# Changing a nanobody against FliJ

The target is the flagellar export protein FliJ from Polynucleobacter.

Target sequence: MSQSSLQAMRLLLKMAQHDLDLAAERLAKAHRTTNEAKQQKEQLLFYKQEYVLQNAVRMSQGMTVVDLQNFQSFLKNIDTAIQSQDRAIEQYHAISHQQMLHWQASQAKKRKYEILIEKNEKQARLLALKQDQKLMDEFSTTQFLLAPQPFH

Starting nanobody, numbered sequentially: QVQLVESGGGSAQPGGSLRLSCAVSGSISNNRVIGWFRQAPGKQRELVARIISSGGLRNYADSVKGRFTISRDNGWNTVYLQSNSLKPEDSAVYYCNVFTLDGDDFVFSSYWGQGTQVTVSS

Predicted complex (target, then binder):
Amino acid sequence: MSQSSLQAMRLLLKMAQHDLDLAAERLAKAHRTTNEAKQQKEQLLFYKQEYVLQNAVRMSQGMTVVDLQNFQSFLKNIDTAIQSQDRAIEQYHAISHQQMLHWQASQAKKRKYEILIEKNEKQARLLALKQDQKLMDEFSTTQFLLAPQPFH
Amino acid sequence: QVQLVESGGGSAQPGGSLRLSCAVSGSISNNRVIGWFRQAPGKQRELVARIISSGGLRNYADSVKGRFTISRDNGWNTVYLQSNSLKPEDSAVYYCNVFTLDGDDFVFSSYWGQGTQVTVSS
Repeated sequence: MSQSSLQAMRLLLKMAQHDLDLAAERLAKAHRTTNEAKQQKEQLLFYKQEYVLQNAVRMSQGMTVVDLQNFQSFLKNIDTAIQSQDRAIEQYHAISHQQMLHWQASQAKKRKYEILIEKNEKQARLLALKQDQKLMDEFSTTQFLLAPQPFH
Repeated sequence: QVQLVESGGGSAQPGGSLRLSCAVSGSISNNRVIGWFRQAPGKQRELVARIISSGGLRNYADSVKGRFTISRDNGWNTVYLQSNSLKPEDSAVYYCNVFTLDGDDFVFSSYWGQGTQVTVSS
């Protein structure tokens, strides 16, 4: 019974470890997705910076109305892409938070089974120590009772 | 389709130099950002340096300013990273990246190379 219970707890710990490994991978993936989105936003900002600088040079040299309209339209589209990226980053942060909470729950579940196994093993060791002491006491008593008594 | 092939990685001593190259092939628009990123084990991929094709504006991570220089050939077939005064913390896989915004659709695309290992002995 106690051995069968311990084997069941060790199986549950193995399953909890597997769940924790999966949660860790999902959290790592969520962090990578967030970082990639941030890097793409930085690339869009860098792209925008260059187009603003080019427009400033062109304005000092003269631009047609069509050129200005095309530049402003293109700049608006870059700003729209940046805004879309900001919204994606916010969503990815929320997903990362959910994955972190799930990871923490998986870690707590694993720890629960670790504690139960530790308690079971501690009690088994204490029982084994009591039985060893009882056998030693019985051995000593048996030796004393079997020894011949001298007269007087 | 854009293909990127990095080369020039390897081992270096602290204070040494390496020159990384990124061969760019395929059809690429005039307006693109080309750069180098790096990823050390257990860390997030981070920007090292980038250059924009239309005007030559350059941007460097604070950790490499004054030590690394990004450049390119005249035809934008090759982009280089000259990496001087190397430190052990520069050890990472270095990736070439091309980022472009397609003007007709305003869809951005990001292309990555396979990476090249840089190892700086401690």

All structures and effects on binding described here are computed predictions, not measurements.

## V33F, R50Y and G55L

Q: Is this variant predicted to be affinity-enhancing, affinity-reducing or affinity-neutral?

A: Strongly affinity-reducing. In the starting design, our reference, binder V33 in CDR1 rests against target F46. In CDR2, R50 also meets F46 and hydrogen-bonds to target Q43, while the G55 backbone bonds to target E50. The variant cannot be placed reliably; two new aromatic rings may crowd F46.

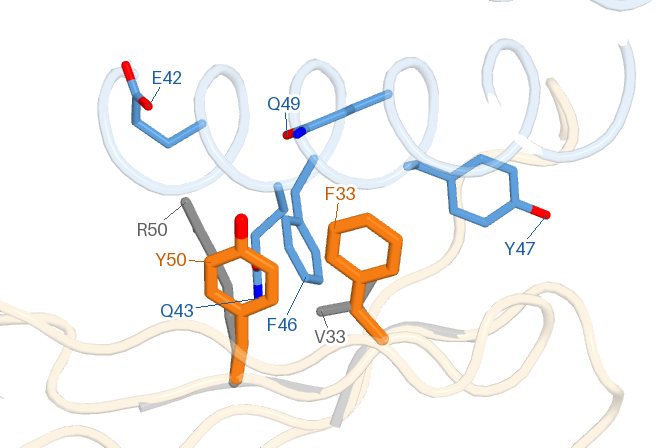
R50Y and V33F overlaid on the earlier pose near target Q43 and F46, with old side chains gray, new ones orange and target residues blue. These views use one predicted model apiece and draw its polar contacts as dashes; only those that persist from model to model count as bonds in the text.

## N31D

Q: Is predicted binding diminished in the N31D variant?

A: Yes, greatly. Binder N31 in CDR1 lies against target Y47 and Y51 and hydrogen-bonds to both, reaching Y47 through its backbone. Aspartate keeps the shape but adds charge and loses a hydrogen-bond donor. No dependable pose emerges, so the cause is uncertain.

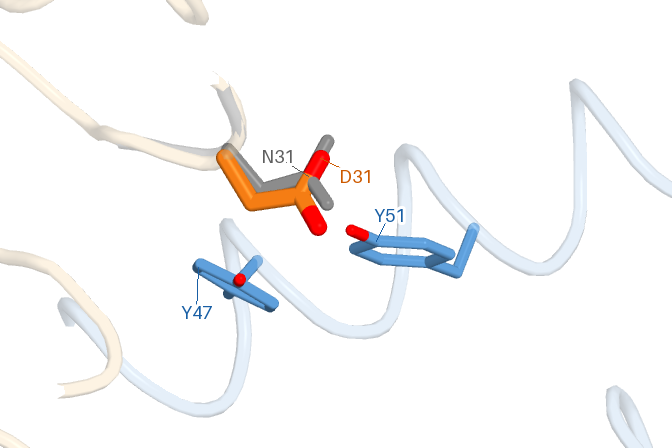
N31D overlaid on the earlier pose beside target Y47 and Y51.

## N31Q, S54T and G55N

Q: Is this variant a predicted improvement over the reference?

A: No, it is on par, and the reference stays. Binder Q31 trades target Y47 and Y51 for F74. In CDR2, T54 bonds to target Q54, as the serine backbone did, and N55 exchanges a bond to target E50 for contact with Q54. Binder R50 gains a salt bridge to target E42, while binder L57 leaves F46 and Q49. Gains and losses may cancel.

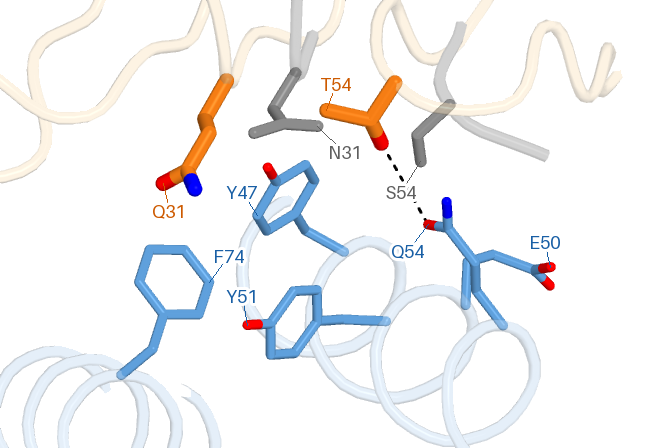
N31Q and S54T with target Y47, Y51, Q54 and F74.

## I51N, S54K and G55K

Q: Do these CDR2 changes leave predicted binding intact?

A: Yes, and they improve it, making this the new reference. Binder position 51 only grazes target F46 either way. Neither lysine finds a lasting partner, and the backbone bonds from these positions to target Q54 and E50 disappear. However, the binder's L57 backbone now bonds to E50, and its F106 reaches target I78. The benefit may come indirectly, from how the loops settle.

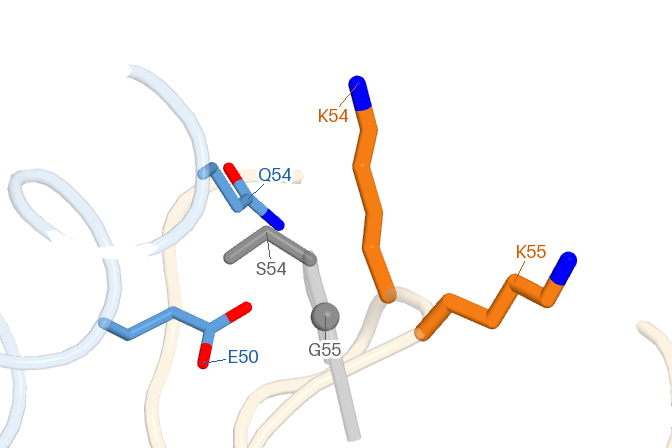
G55K and S54K near target E50 and Q54.

## R58S, F99Q and F108M

Q: After these changes, how well is the nanobody expected to bind?

A: Probably far less well, and no credible pose is found. Binder R58 in CDR2 hardly meets target F46. In CDR3, however, F99 covers target Q43 and L44, and F108 covers Q40, L44 and Q85. Replacing both rings with flexible side chains plausibly strips the hydrophobic cover from L44.

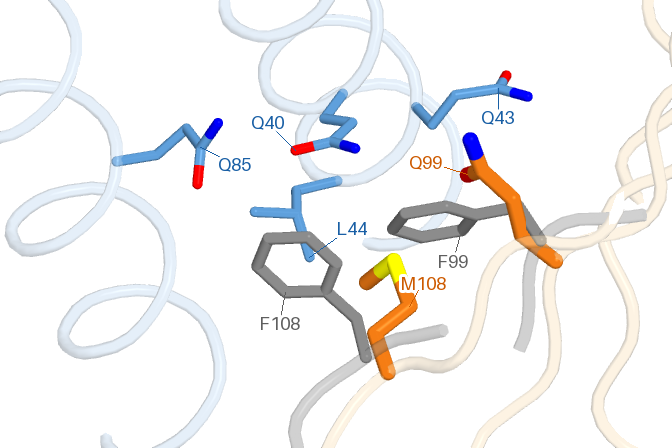
F99Q and F108M overlaid on the earlier pose around target Q40, Q43, L44 and Q85.

## I52V, K55G and G56R

Q: How does this CDR2 variant classify for predicted affinity?

A: Affinity-enhancing, and it becomes the reference. Binder V52 keeps isoleucine's contacts with target F46, Y47 and E50, and the restored G55 brushes E50 and Q54. Where G56 only skimmed E50, arginine bonds to it through the backbone and lies against target L53. That added grip is a plausible contributor, though the changes are not separated.

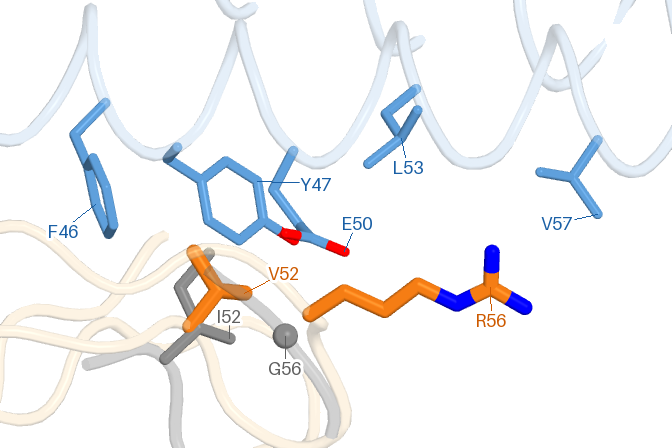
I52V and G56R with target F46, Y47, E50 and L53.

## N31L, G55A and R56V

Q: Do these changes diminish predicted binding?

A: Yes, severely. Leucine at binder position 31 gives up the hydrogen bond and packing with target Y47. Binder A55 presses against target E50, but V56 loses both E50 and L53, and neighbouring L57 loses Q49, L53 and its E50 bond. New contacts elsewhere with target Y47, F74 and A81 apparently cannot offset the loosened CDR2.

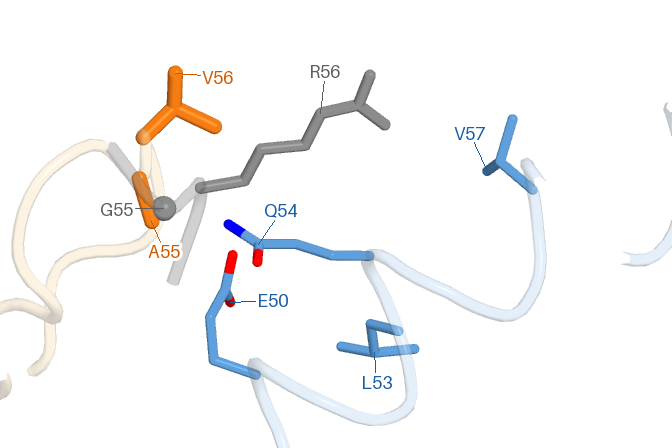
R56V and G55A near target E50, L53 and Q54.

## L57I, N97D and F106M

Q: Is this variant expected to bind better than the reference?

A: No, it is a step backward. Binder I57 in CDR2 preserves leucine's contacts with target F46, Q49, E50 and L53. In CDR3, D97 still bonds to target Q43, while position 106 moves from target N77 to T80. The contacts change too little to explain the decline, though the new charge or missing ring could matter.

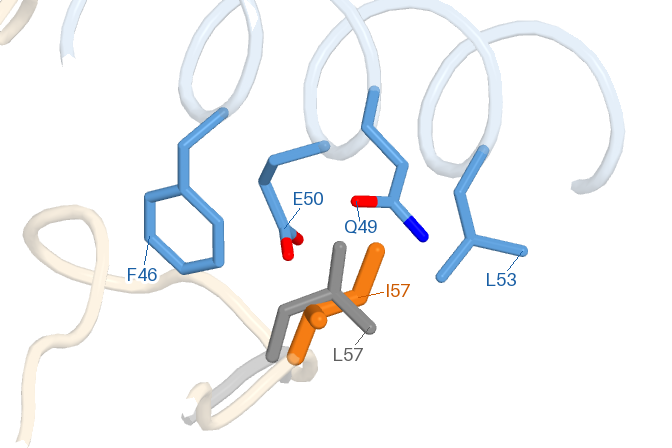
L57I against target F46, Q49, E50 and L53.

## N31D, V52I and F106G

Q: Does predicted binding survive these changes?

A: Yes, essentially untouched, and the reference stays. Binder D31 holds target Y47 by a backbone bond, so the previously costly aspartate is tolerated in this setting. Binder I52 keeps Y47 and E50 but misses F46, and L57 leaves target L53. With the F106 ring gone, the backbones of binder G103, D105 and G106 bond to target N77, perhaps compensating.

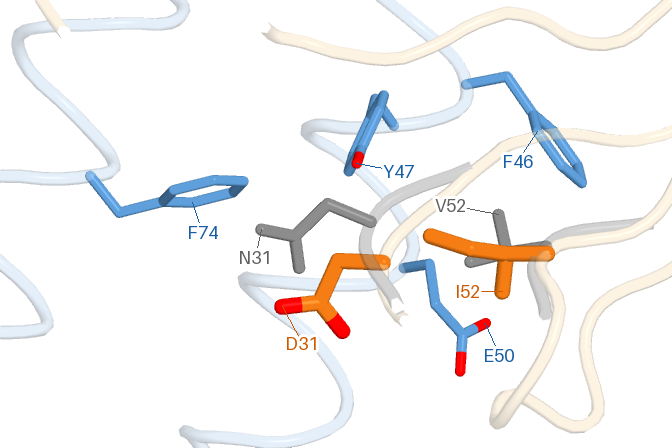
V52I and N31D with target F46, Y47, E50 and F74.

## R56I

Q: After R56I, how well should the nanobody bind?

A: Probably about as well as before, so arginine stays. Isoleucine at this CDR2 position keeps the backbone bond to target E50 and the packing on L53. Positive charge therefore seems unnecessary. Reaching L53 may matter more, which the shorter valine did not do in its variant.

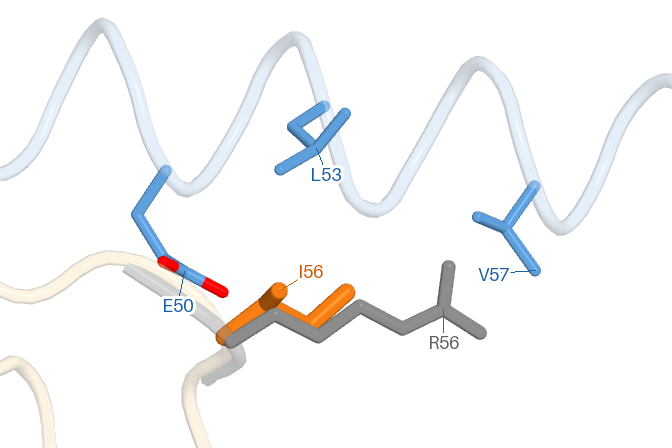
R56I beside target E50, L53 and V57.

## G103E

Q: Is G103E predicted to enhance affinity, reduce it or leave it alone?

A: It is affinity-enhancing and joins the reference. Binder G103 in CDR3 has no persistent partner. Glutamate hydrogen-bonds to target Y47 and lies against both Y47 and F74, although binder N31 loses its Y47 bond and V52 its Y47 contact. The likely advantage is a chain long enough to touch both rings, with a tip that can accept a hydrogen bond.

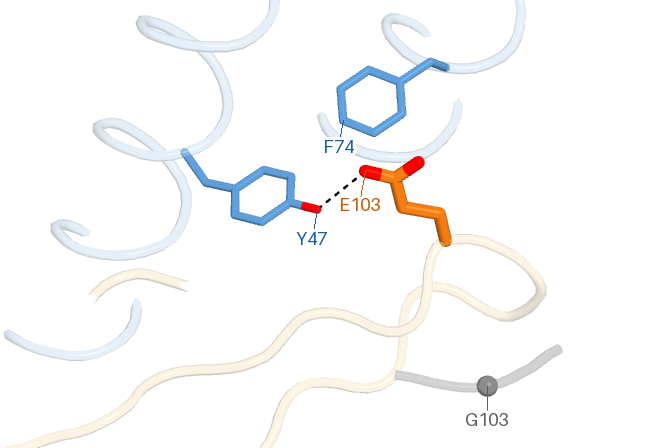
G103E with target Y47 and F74, the old binder overlaid on the new pose.

## N51I, V52I and E103G

Q: Is predicted binding diminished when these three binder positions revert?

A: Yes, sharply. Position 51 still only grazes target F46, position 52 trades F46 for Y47, and G103 abandons target Y47 and F74. Losing the glutamate probably hurts, but the drop exceeds its earlier gain, suggesting that the CDR2 reversions also cost something.

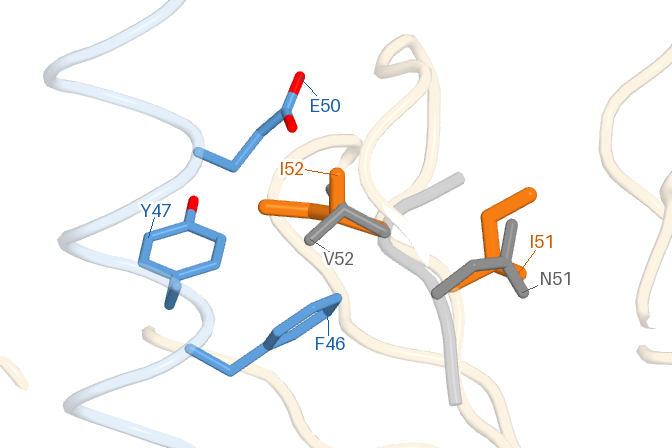
V52I and N51I near target F46, Y47 and E50.

## L57S, F99Y and L101V

Q: Does this variant improve on the reference's predicted binding?

A: No, it is a long step backward. Binder S57 bonds to target E50 but surrenders leucine's packing on F46, Q49 and L53. In CDR3, Y99 keeps target Q43 and L44 and adds Q40, and V101 stays on Y47. Binder R45 gains a salt bridge to target E36, but R56 loses its E50 bond, F106 leaves I78 and F108 leaves Q40. Serine's missing hydrophobic bulk is a likely contributor.

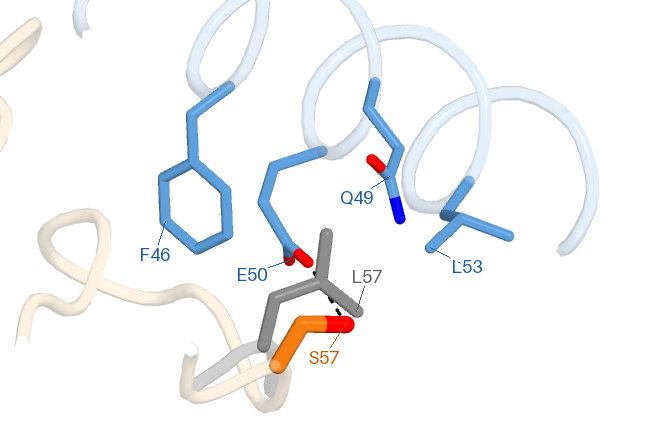
L57S beside target F46, Q49, E50 and L53.

## R50N, F99A and F106L

Q: Do these changes leave predicted binding intact?

A: No, they impair it badly, leaving no trustworthy pose. In the reference, binder R50 spans target E42, Q43 and F46, F99 covers Q43 and L44, and F106 meets F74, N77 and I78. All three replacements are smaller. Since an earlier variant tolerates losing F106, positions 50 and 99 are the stronger suspects.

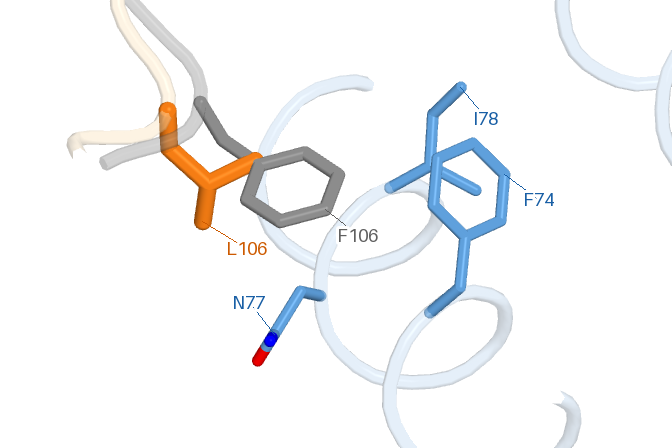
F106L overlaid on the earlier pose near target F74, N77 and I78.

## N51D, N97F and F99H

Q: With these changes, how well is the nanobody expected to bind?

A: Probably much less well, and its placement is unresolved. Binder N51 has little contact with the target, but N97 bonds to target Q43 and F99 packs beside it. Phenylalanine's side chain cannot make that bond, and histidine offers target L44 a smaller, more polar ring. Either could unsettle this patch.

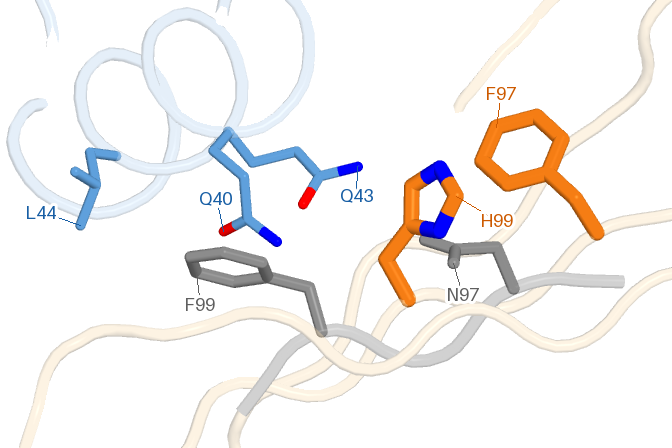
F99H and N97F near target Q40, Q43 and L44.

## G55Y

Q: Which category fits G55Y's predicted effect on affinity?

A: Affinity-reducing. Binder G55 only brushes target E50 and Q54, whereas tyrosine packs against both and Y51. Yet binder R56 loses its backbone bond to E50, and framework Q44 and R45 lose target N35. The ring may shift the nanobody, gaining local contact at the expense of the wider fit.

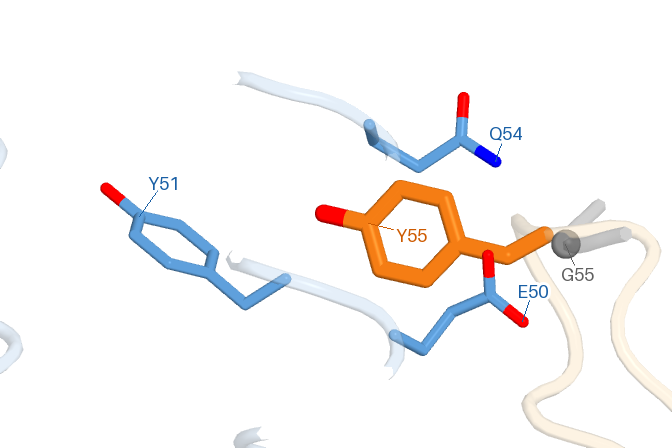
G55Y against target E50, Y51 and Q54.

## V33T, R50Y and L101S

Q: Is predicted binding diminished in this variant?

A: Yes, drastically, with no convincing pose. In the reference, binder V33 touches target F46 and Y47, L101 touches Y47, and R50 bonds to Q43 while resting on E42 and F46. Threonine and serine put hydroxyls where hydrocarbon met aromatic rings, and tyrosine may not reproduce arginine's reach. Any of these could contribute.

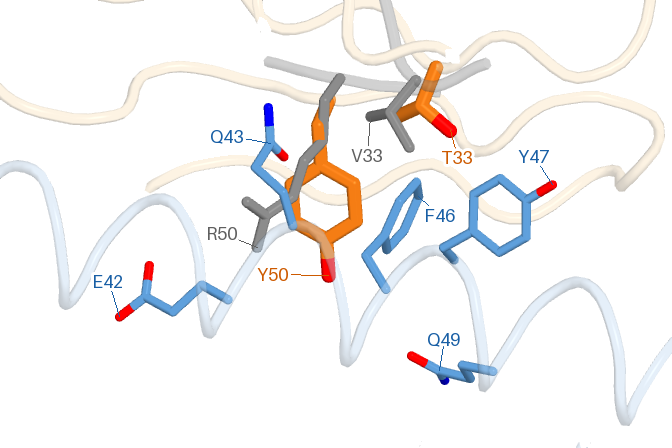
R50Y and V33T overlaid on the earlier pose near target E42, Q43, F46 and Y47.

## What FliJ wants from a binder

The best design carries I51N, I52V, S54K, G56R and G103E. It is predicted to bind far better than the start, with moderate confidence in the interface.

Final sequence: QVQLVESGGGSAQPGGSLRLSCAVSGSISNNRVIGWFRQAPGKQRELVARNVSKGRLRNYADSVKGRFTISRDNGWNTVYLQSNSLKPEDSAVYYCNVFTLDEDDFVFSSYWGQGTQVTVSS

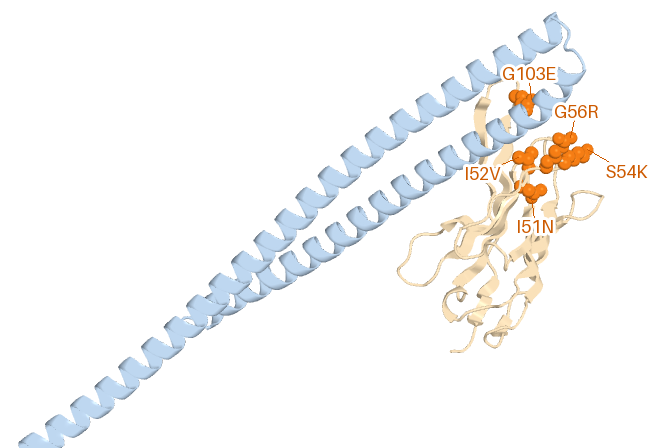
The final complex, with the target pale blue, the binder pale orange and side chains that differ from the start as orange spheres.

The predictions favor hydrophobic cover along the target's helices: binder V33, V52 and L57 around target F46, L101 on Y47, and F99 and F108 over L44. They also favor polar partners for target Q43, supplied by binder R50 and N97, while framework F37, Q44 and R45 hold target N35 and Q39. Every variant replacing R50 or F99 fares far worse, though always with other changes present.

In CDR2, the favored arrangement has backbone bonds from positions 56 and 57 to target E50, with arginine or isoleucine at 56 reaching L53. In CDR3, glutamate at 103, spanning target Y47 and F74, is the one gain traced to a single change. Binder positions 31 and 106 depend on their surroundings.

The predictions argue against tyrosine at binder position 55 and, less directly, against small or polar replacements at the hydrophobic core. An added contact seems worthwhile only if the rest of the interface stays seated.